Designing a minibinder for a Deinococcus histidine phosphatase family protein

The target is a histidine phosphatase family protein from Deinococcus. Its site combines charged, polar and aromatic residues, largely on loops and helices.

Target sequence: MPRTLHLIKHGQPTLVPDVPAHEWHLAPDALDGLPDLLARLDPRPDFVVCSEEPKAKATAQALAAALGVPCRPMLGLHEHLRYGNELVSADEFQNRFRRFFAEPGQVVVGEESADDAWRRFANAINAVLTVNPHPTLAVVAHGTVISLLAARANGLDAFTLWESLRCLDLLTLDAGTLRLREPSR

Starting binder, 69 residues: MSDFERELDRLVEEFLATGGSPEAYAAVRRLLRRGPRSPADERALARFYDRLAAAGIDAKTELRLSEHY

Predicted structure:
């Protein structure tokens, strides 16, 4: 039977200006959308995997608890590496990431190029699929790496996908091909 | 006027009164999560951000950056 991979962007974190983003925790309302996410998870996940970042781990733990399935963090599922904690405006951030996606072989933002982040995440997802042989897996991760993987496998524009993804958004893929599954409804 | 616009208008007053409480941000997030927005609702959202920015509240940065980091 073909395996299903659900890619899920973590819940809304609390923005803390002097703390690196990978250390941020979920906002108090971060999981208010969890019931809607659960209703959209079809087929139902057998197992939940997450990045080691606190916001992804907390999202995955809540999801797994609601599903009644196990949850484990795995290496390499973290966001595009950008260790700086200086905040810029949303428009400036978007402009930097427009260039980041347009020049995928160059380190434009942070510490990874788009190609570096894509390869790391793709290798991590392959490891997830190999060591967790369940028919349906949910992976809680991050907007940049999810967008790179899904867009490249499906001939989509990665910047457009990245810009559109909201916290708790879901992309459902065929695990073998990474092709997006069209919504059943 | 859509329910989306009406709720945004109410939230402007809450933001101006509080400076952007966690409850006010949560209310905006719930509204934004309801699904795809019409062009009219996108324009209403832009006006919402502009009104708050004019009062020194950069809600756009708070809502957008935390989603993308």
């Amino acid at each position: 039977m073909p395996r299903t991979l659900h890619l899920i962007k973590h819940g809304q974190p609390t923005l803390v200006p002097d703390v690196p983003a990978h250390e941020w925790h979920l906002a108090p309302d971060a999981l208010d959308g969890l019931p809607d996410l659960l209703a959209r998870l079809d087929p139902r996940p057998d197992f939940v995997v997450c990045s080691e970042e606190p916001k992804a781990k907390a999202t995955a733990q809540a999801l797994a608890a609601a599903l009644g399935v196990p949850c484990r963090p795995m290496l390499g599922l973290h966001e595009h590496l950008r260790y700086g904690n200086e905040l810029v405006s949303a428009d400036e951030f978007q402009n930097r990431f427009r260039r980041f996606f347009a020049e995928p072989g160059q380190v434009v933002v942070g510490e990874e190029s788009a190609d570096d982040a894509w390869r790391r995440f793709a290798n991590a997802i392959n490891a997830v699929l190999t060591v967790n042989p369940h028919p349906t897996l949910a992976v809680v991760a991050h907007g940049t790496v999810i967008s790179l993987l899904a867009a490249r496998a499906n001939g989509l524009d990665a910047f457009t996908l990245w810009e559109s993804l909201r916290c708790l958004d879901l992309l459902t893929l065929d695990a073998g091909t990474l092709r997006l599954r069209e919504p059943s409804r | 006027m859509s329910d989306f616009e009406r709720e945004l208008d109410r939230l402007v007053e809450e933001f101006l009164a509080t400076g952007g409480s966690p409850e006010a941000y949560a209310a905006v997030r719930r509204l934004l999560r309801r699904g795809p927005r019409s062009p009219a609702d996108e324009r209403a959202l832009a006006r919402f951000y502009d009104r708050l920015a004019a009062a020194g509240i950069d809600a756009k940065t708070e809502l957008r950056l935390s989603e993308h980091y």

Every structure and binding outcome here is a prediction from modeled complexes, not a measurement. Each step edits the reference, the best design so far. Edited residues belong to the binder, and the partners they touch belong to the target.

1. Problem: In helix 4, Ser66 hydrogen-bonds to Gln12 and touches Pro13 and Leu15, while Glu67 contacts Lys9, Arg166 and Cys167. What do S66F and E67R do together? Solution: Computed binding goes down, and no reliable pose emerges. Added bulk or a positive charge near Arg166 could be responsible.

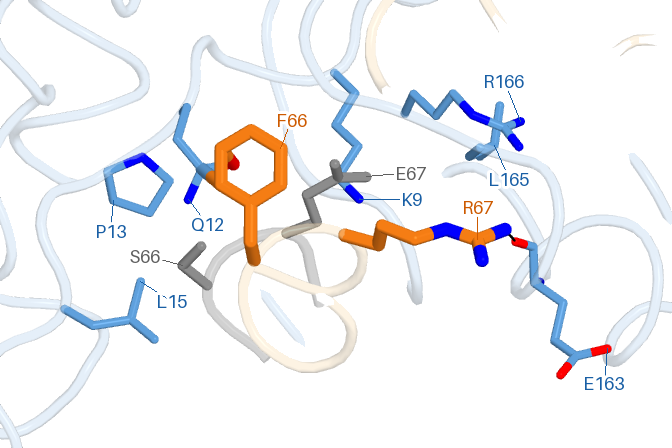
S66F and E67R near Gln12 and Arg166, with old side chains gray, new ones orange and target residues blue. Here and below, any dashes link polar atoms that lie close in one sampled model; the text goes by what most predictions agree on, which may be fewer bonds.

2. Problem: Arg29, in helix 2, lies against Gln12 and forms a salt bridge with Asp29. How does R29W fare? Solution: The design is predicted to bind more weakly, with an uncertain placement. Neutral tryptophan cannot replace the salt bridge.

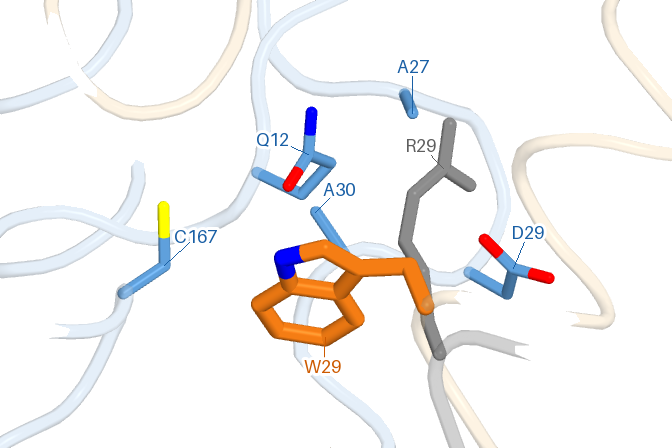
R29W beside target Gln12 and Asp29.

3. Problem: What about R29H, putting a smaller, polar ring at the same Gln12 and Asp29 contacts? Solution: Computed binding goes down, again without a dependable pose. Histidine is mostly uncharged, so both results suggest that the target's Asp29 favors a positive partner.

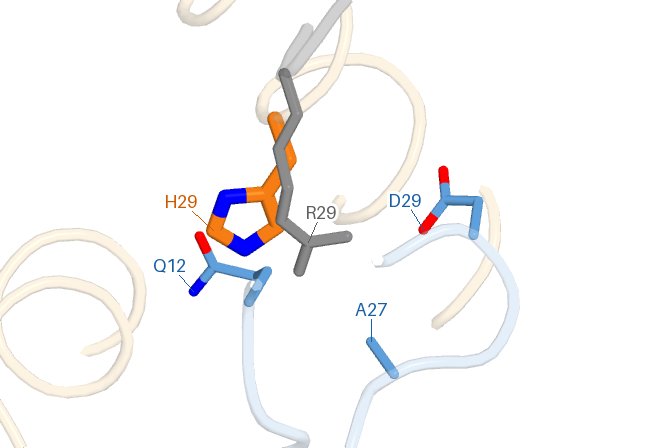
R29H with target Gln12, Ala27 and Asp29.

4. Problem: His68, in helix 4, rests on Phe93, Trp162 and Glu163, and its backbone bonds to Arg82. What follows from H68K? Solution: Computed binding goes up, and this becomes the reference. Lysine keeps those contacts and hydrogen-bonds to the backbones of Trp162, Glu163 and Leu165. Its amine probably reaches their carbonyl oxygens, outweighing the nearby positive charge of target Lys9 and the loss of the binder's Lys60 and Thr61 bonds.

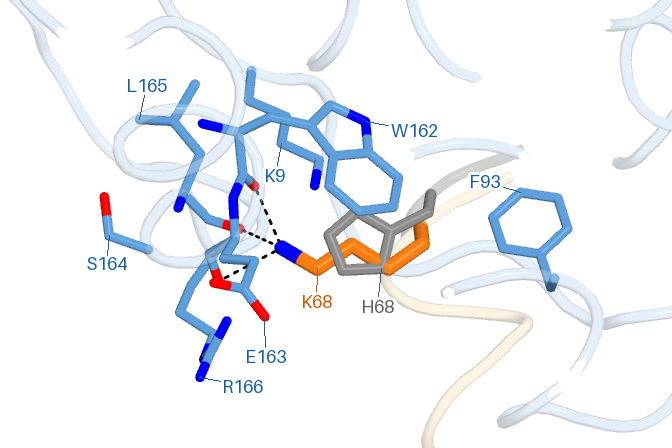
H68K among target Lys9, Phe93, Trp162, Glu163 and Leu165.

5. Problem: Glu67 packs against Arg166 and Cys167, with hydrogen bonds to Lys9 and the Cys167 backbone. What is the effect of E67M? Solution: The variant is predicted to bind more weakly. Methionine retains only the bond from its own backbone to Lys9, suggesting that the other contacts depend on the carboxylate.

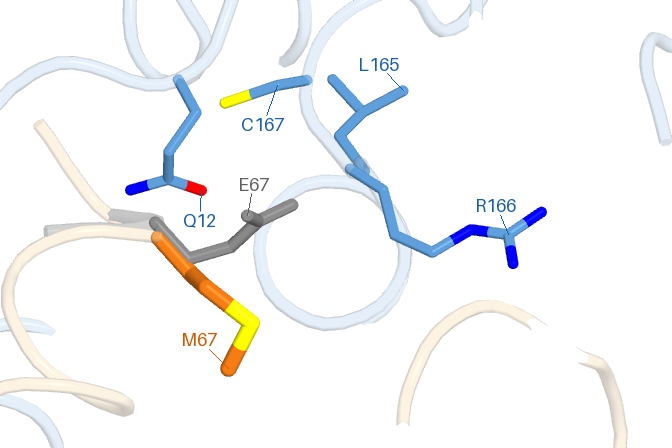
E67M near target Arg166 and Cys167.

6. Problem: Ser66 hydrogen-bonds to Gln12 through both side chain and backbone, and touches Leu15. What happens with S66R? Solution: Down goes computed binding. Arginine still touches Leu15, but the Gln12 bonds vanish, perhaps because a long side chain cannot sit as close as serine.

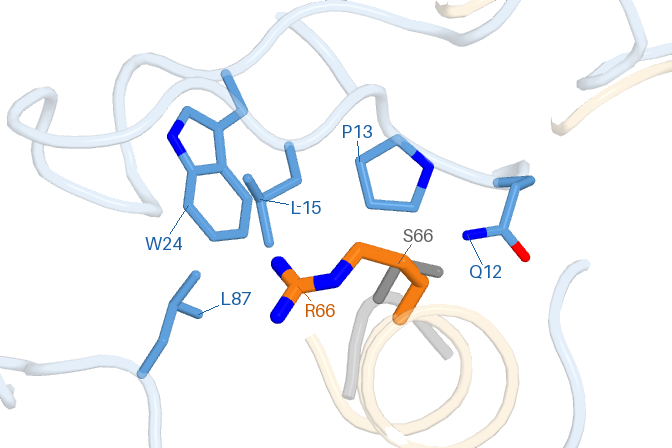
S66R beside target Gln12 and Leu15.

7. Problem: Leu65, in helix 4, covers Ala90 and Phe93, while terminal Tyr69 meets Ala21, Trp24 and Phe93. How do L65Y and Y69R fare together? Solution: Computed binding holds about level, so the reference stays. Tyr65 keeps only Phe93, while Arg69 preserves the old packing and adds a backbone bond to Arg82. The loss and gain may offset each other.

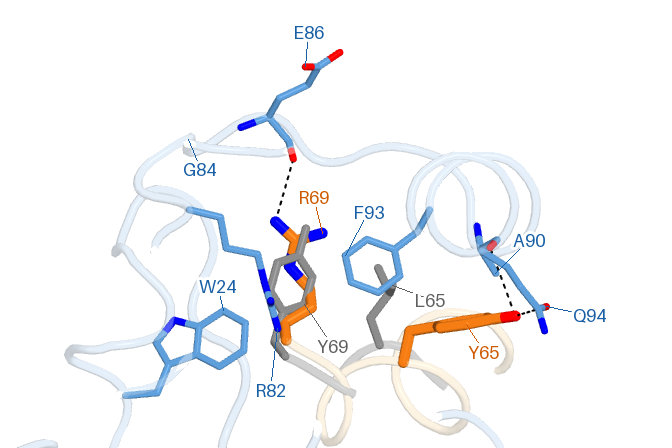
L65Y and Y69R with target Trp24, Arg82, Ala90 and Phe93.

8. Problem: Arg33, in helix 2, forms a salt bridge with Asp29, and Leu65 packs against Ala90 and Phe93. What comes of R33L with L65V? Solution: The pair is predicted to bind far more weakly, and its placement is doubtful. Leucine removes a charge and valine shortens a hydrophobic side chain, but their effects cannot be separated.

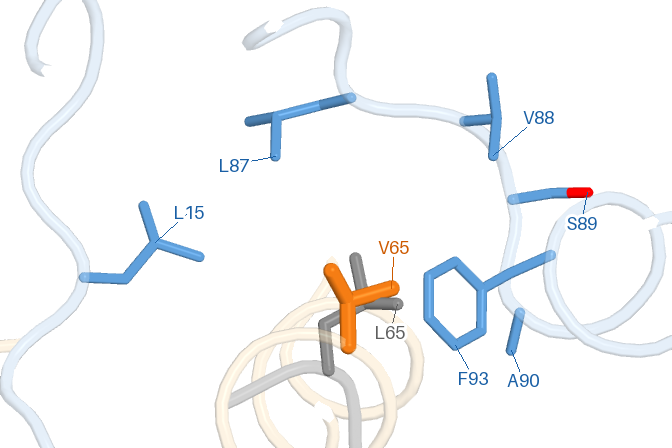
L65V near target Leu15, Ala90 and Phe93.

9. Problem: Ala26, in helix 2, touches Asp29, and Glu67 engages Lys9, Arg166 and Cys167. What do A26K and E67S produce? Solution: Computed binding goes down sharply, leaving no trustworthy pose. Losing the carboxylate may hurt, as in step 5, and lysine may also crowd alanine's space.

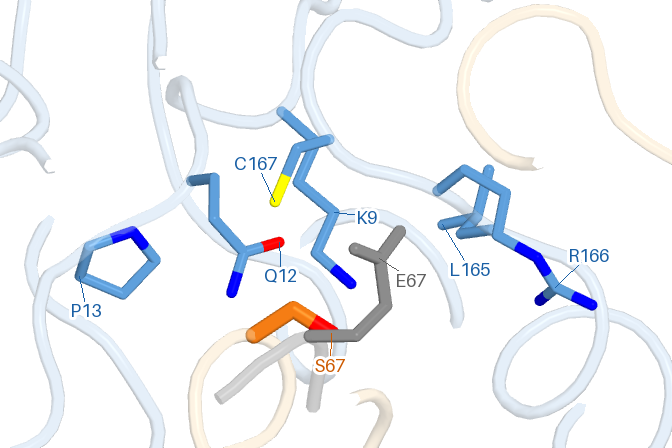
E67S near target Lys9, Arg166 and Cys167.

10. Problem: Arg30, in helix 2, rests against Asp29 and pairs with Asp32. How does the charge-preserving R30K compare? Solution: It is predicted to bind more weakly. Lysine makes no lasting target contact, and the binder's Pro22, Glu62 and Lys68 lose packing, although its Lys60 and Thr61 bonds return. Arginine's longer reach and broader charged group probably suit these aspartates better.

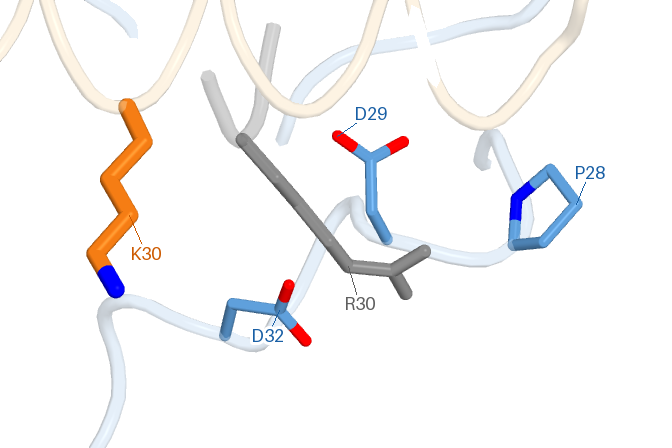
R30K with target Pro28, Asp29 and Asp32.

11. Problem: What does S66W do in place of the serine that bonds to Gln12 and touches Leu15? Solution: Computed binding goes down. Like arginine, tryptophan keeps Leu15 and loses the Gln12 bonds, which supports a need for a small hydrogen-bonding residue.

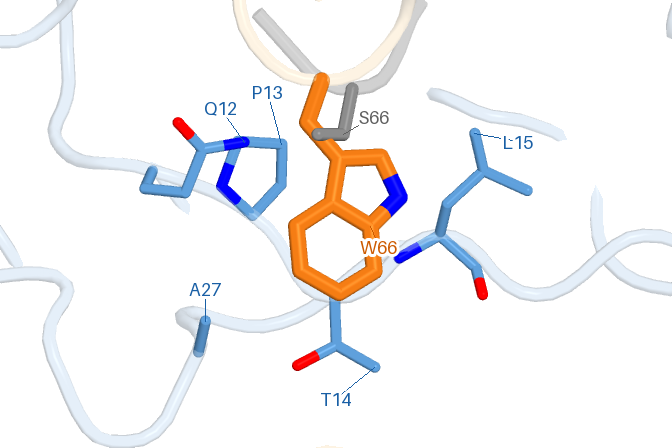
S66W beside target Gln12, Pro13 and Leu15.

12. Problem: Ala26 touches Asp29, while Lys68 packs against Phe93 and bonds to the Trp162, Glu163 and Leu165 backbones. Where do A26L and K68I lead? Solution: The design is predicted to bind much more weakly, with no settled pose. Isoleucine has no amine for those bonds, though the larger residue at 26 may share the blame.

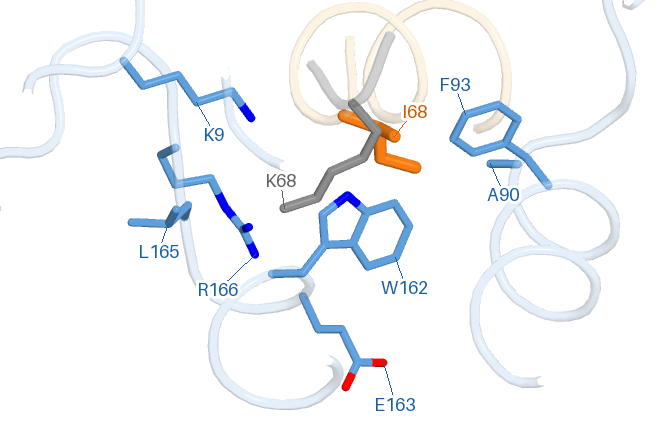
K68I among target Phe93, Trp162, Glu163 and Leu165.

13. Problem: Asp41 and Ala53, in helix 3, make no persistent contact with the target. What results from D41E with A53R? Solution: Computed binding goes up greatly, and both edits enter the reference. Neither new residue holds a target contact, though binder Tyr69 gains a hydrogen bond to the Glu86 backbone. The contacts do not explain so large a gain; an effect on the binder's own fold is possible.

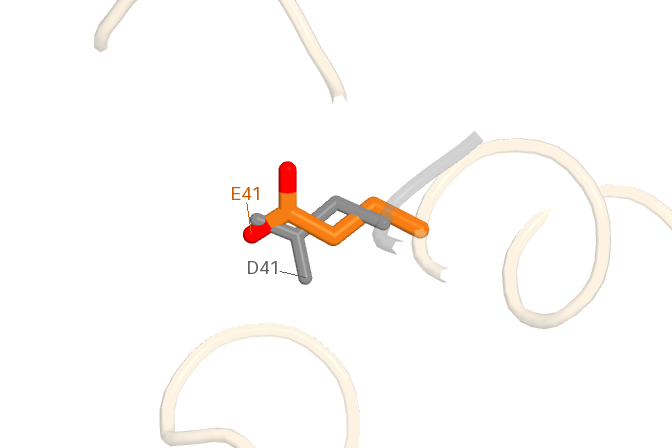
D41E, with no target residue close enough to be drawn.

14. Problem: Arg30 meets Asp29 and Asp32, and Arg64, in helix 4, touches Ala90 and pairs with Asp91. What happens with R30Y and R64E? Solution: Computed binding goes down steeply. Tyr30 loses hold of the target, and Glu64 keeps only Ala90. Both salt bridges disappear, a likely cause, though neither edit is isolated.

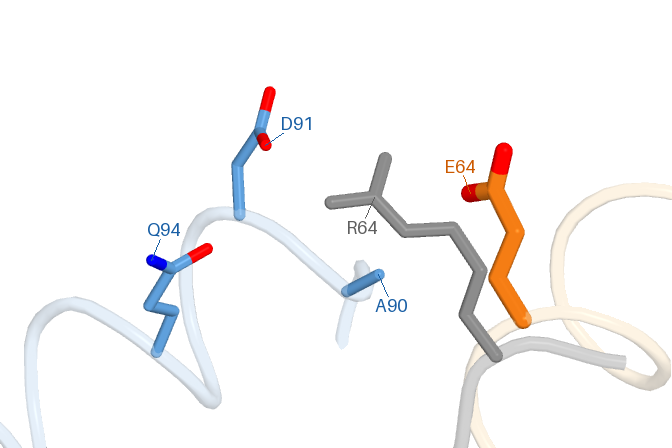
R64E near target Ala90, Asp91 and Gln94.

15. Problem: Pro22, in helix 2, lies against Thr14 and Pro28, and Arg64 contacts Ala90 and Asp91. How does P22D combine with R64E? Solution: This variant is predicted to bind more weakly. Asp22 keeps only Pro28, the binder's Glu23 and Ala26 leave that proline, and Glu64 again loses Asp91. Poorer packing and an acid near an acid may both contribute.

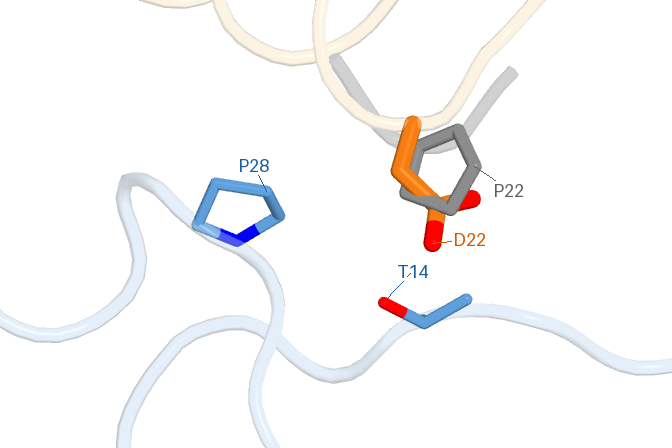
P22D beside target Thr14 and Pro28.

16. Problem: Leu65 packs against Ala90 and Phe93. What does L65K do? Solution: Computed binding is essentially unchanged, and the reference stands. Lysine instead touches Leu15 and bonds to the Glu86 backbone. The binder's Thr61 and Arg64 gain contacts, while Arg64 loses its salt bridge and Glu67 loosens, so the changes appear to balance.

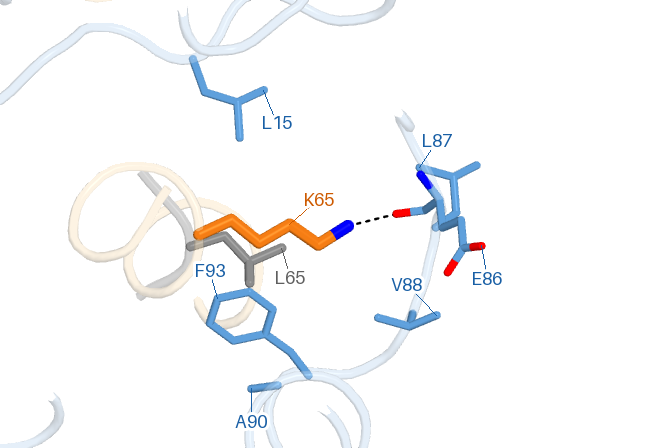
L65K with target Leu15, Glu86, Ala90 and Phe93.

17. Problem: Glu67 now has a salt bridge to Arg166 alongside its Lys9 and Cys167 bonds. How does E67V fare? Solution: Computed binding goes down. Like methionine, valine keeps only the backbone bond to Lys9, and binder Lys68 also loses its Leu165 bond. This positively charged patch seems to favor an acid.

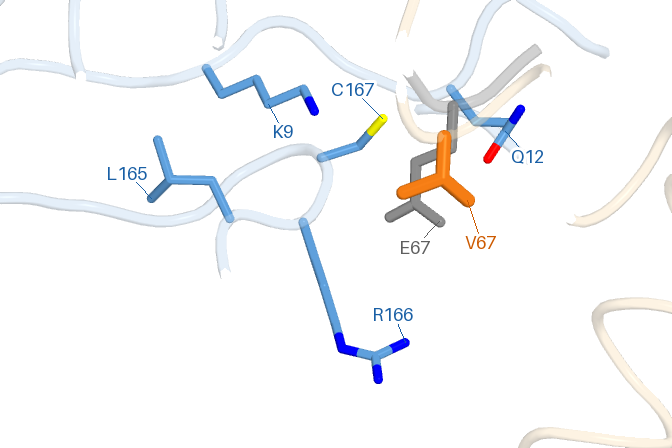
E67V near target Lys9, Arg166 and Cys167.

18. Problem: Thr61, in helix 4, only grazes Val88, Ser89 and Ala90. What is the effect of T61N? Solution: The design is predicted to bind more tightly and becomes the reference. Asparagine packs against Ser89 and hydrogen-bonds to the Ala90 backbone. Its amide probably reaches this partner more readily, outweighing binder Tyr69's lost bonds to Arg82 and Glu86.

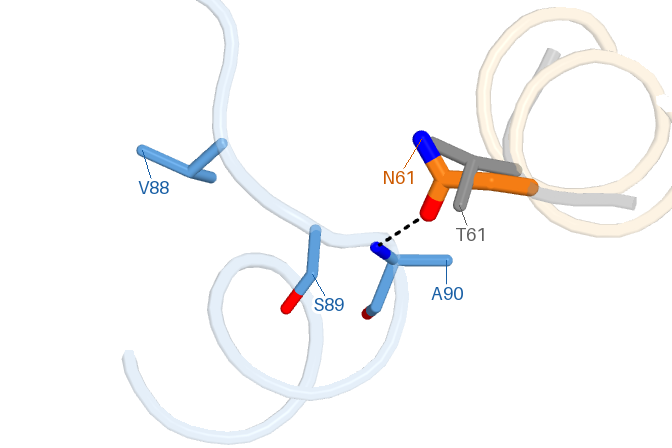
T61N beside target Val88, Ser89 and Ala90.

The best design carries H68K, D41E, A53R and T61N. It has a confidently modeled interface and is predicted to bind far more tightly than the start.

Final binder: MSDFERELDRLVEEFLATGGSPEAYAAVRRLLRRGPRSPAEERALARFYDRLRAAGIDAKNELRLSEKY

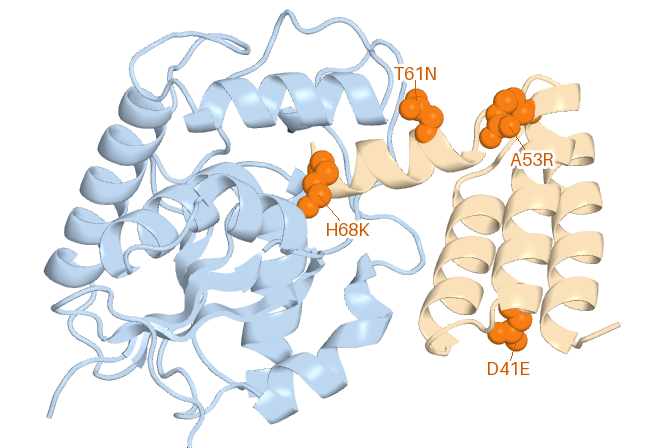
The final complex, target pale blue and binder pale orange, with side chains that differ from the start as orange spheres.

What does this target want? On binder helix 2, the predictions favor arginines at 29 and 30, facing target Asp29 and Asp32. Keeping Pro22, Ala26 and Arg33 also looks prudent, though they change only in paired edits.

On helix 4, they favor Asn61 for the Ala90 backbone, small polar Ser66 for Gln12, acidic Glu67 beside Arg166, and Lys68 for the backbones of Trp162, Glu163 and Leu165. Positions 65 and 69 pack around target Phe93 and appear to tolerate some variety. Away from the interface, Glu41 and Arg53 are favored as a pair, for reasons that remain unclear.

The predictions argue against bulk at 66, hydrophobic replacements at 67, replacing Arg29 or Arg30, and, less certainly, an acid at 64 facing target Asp91.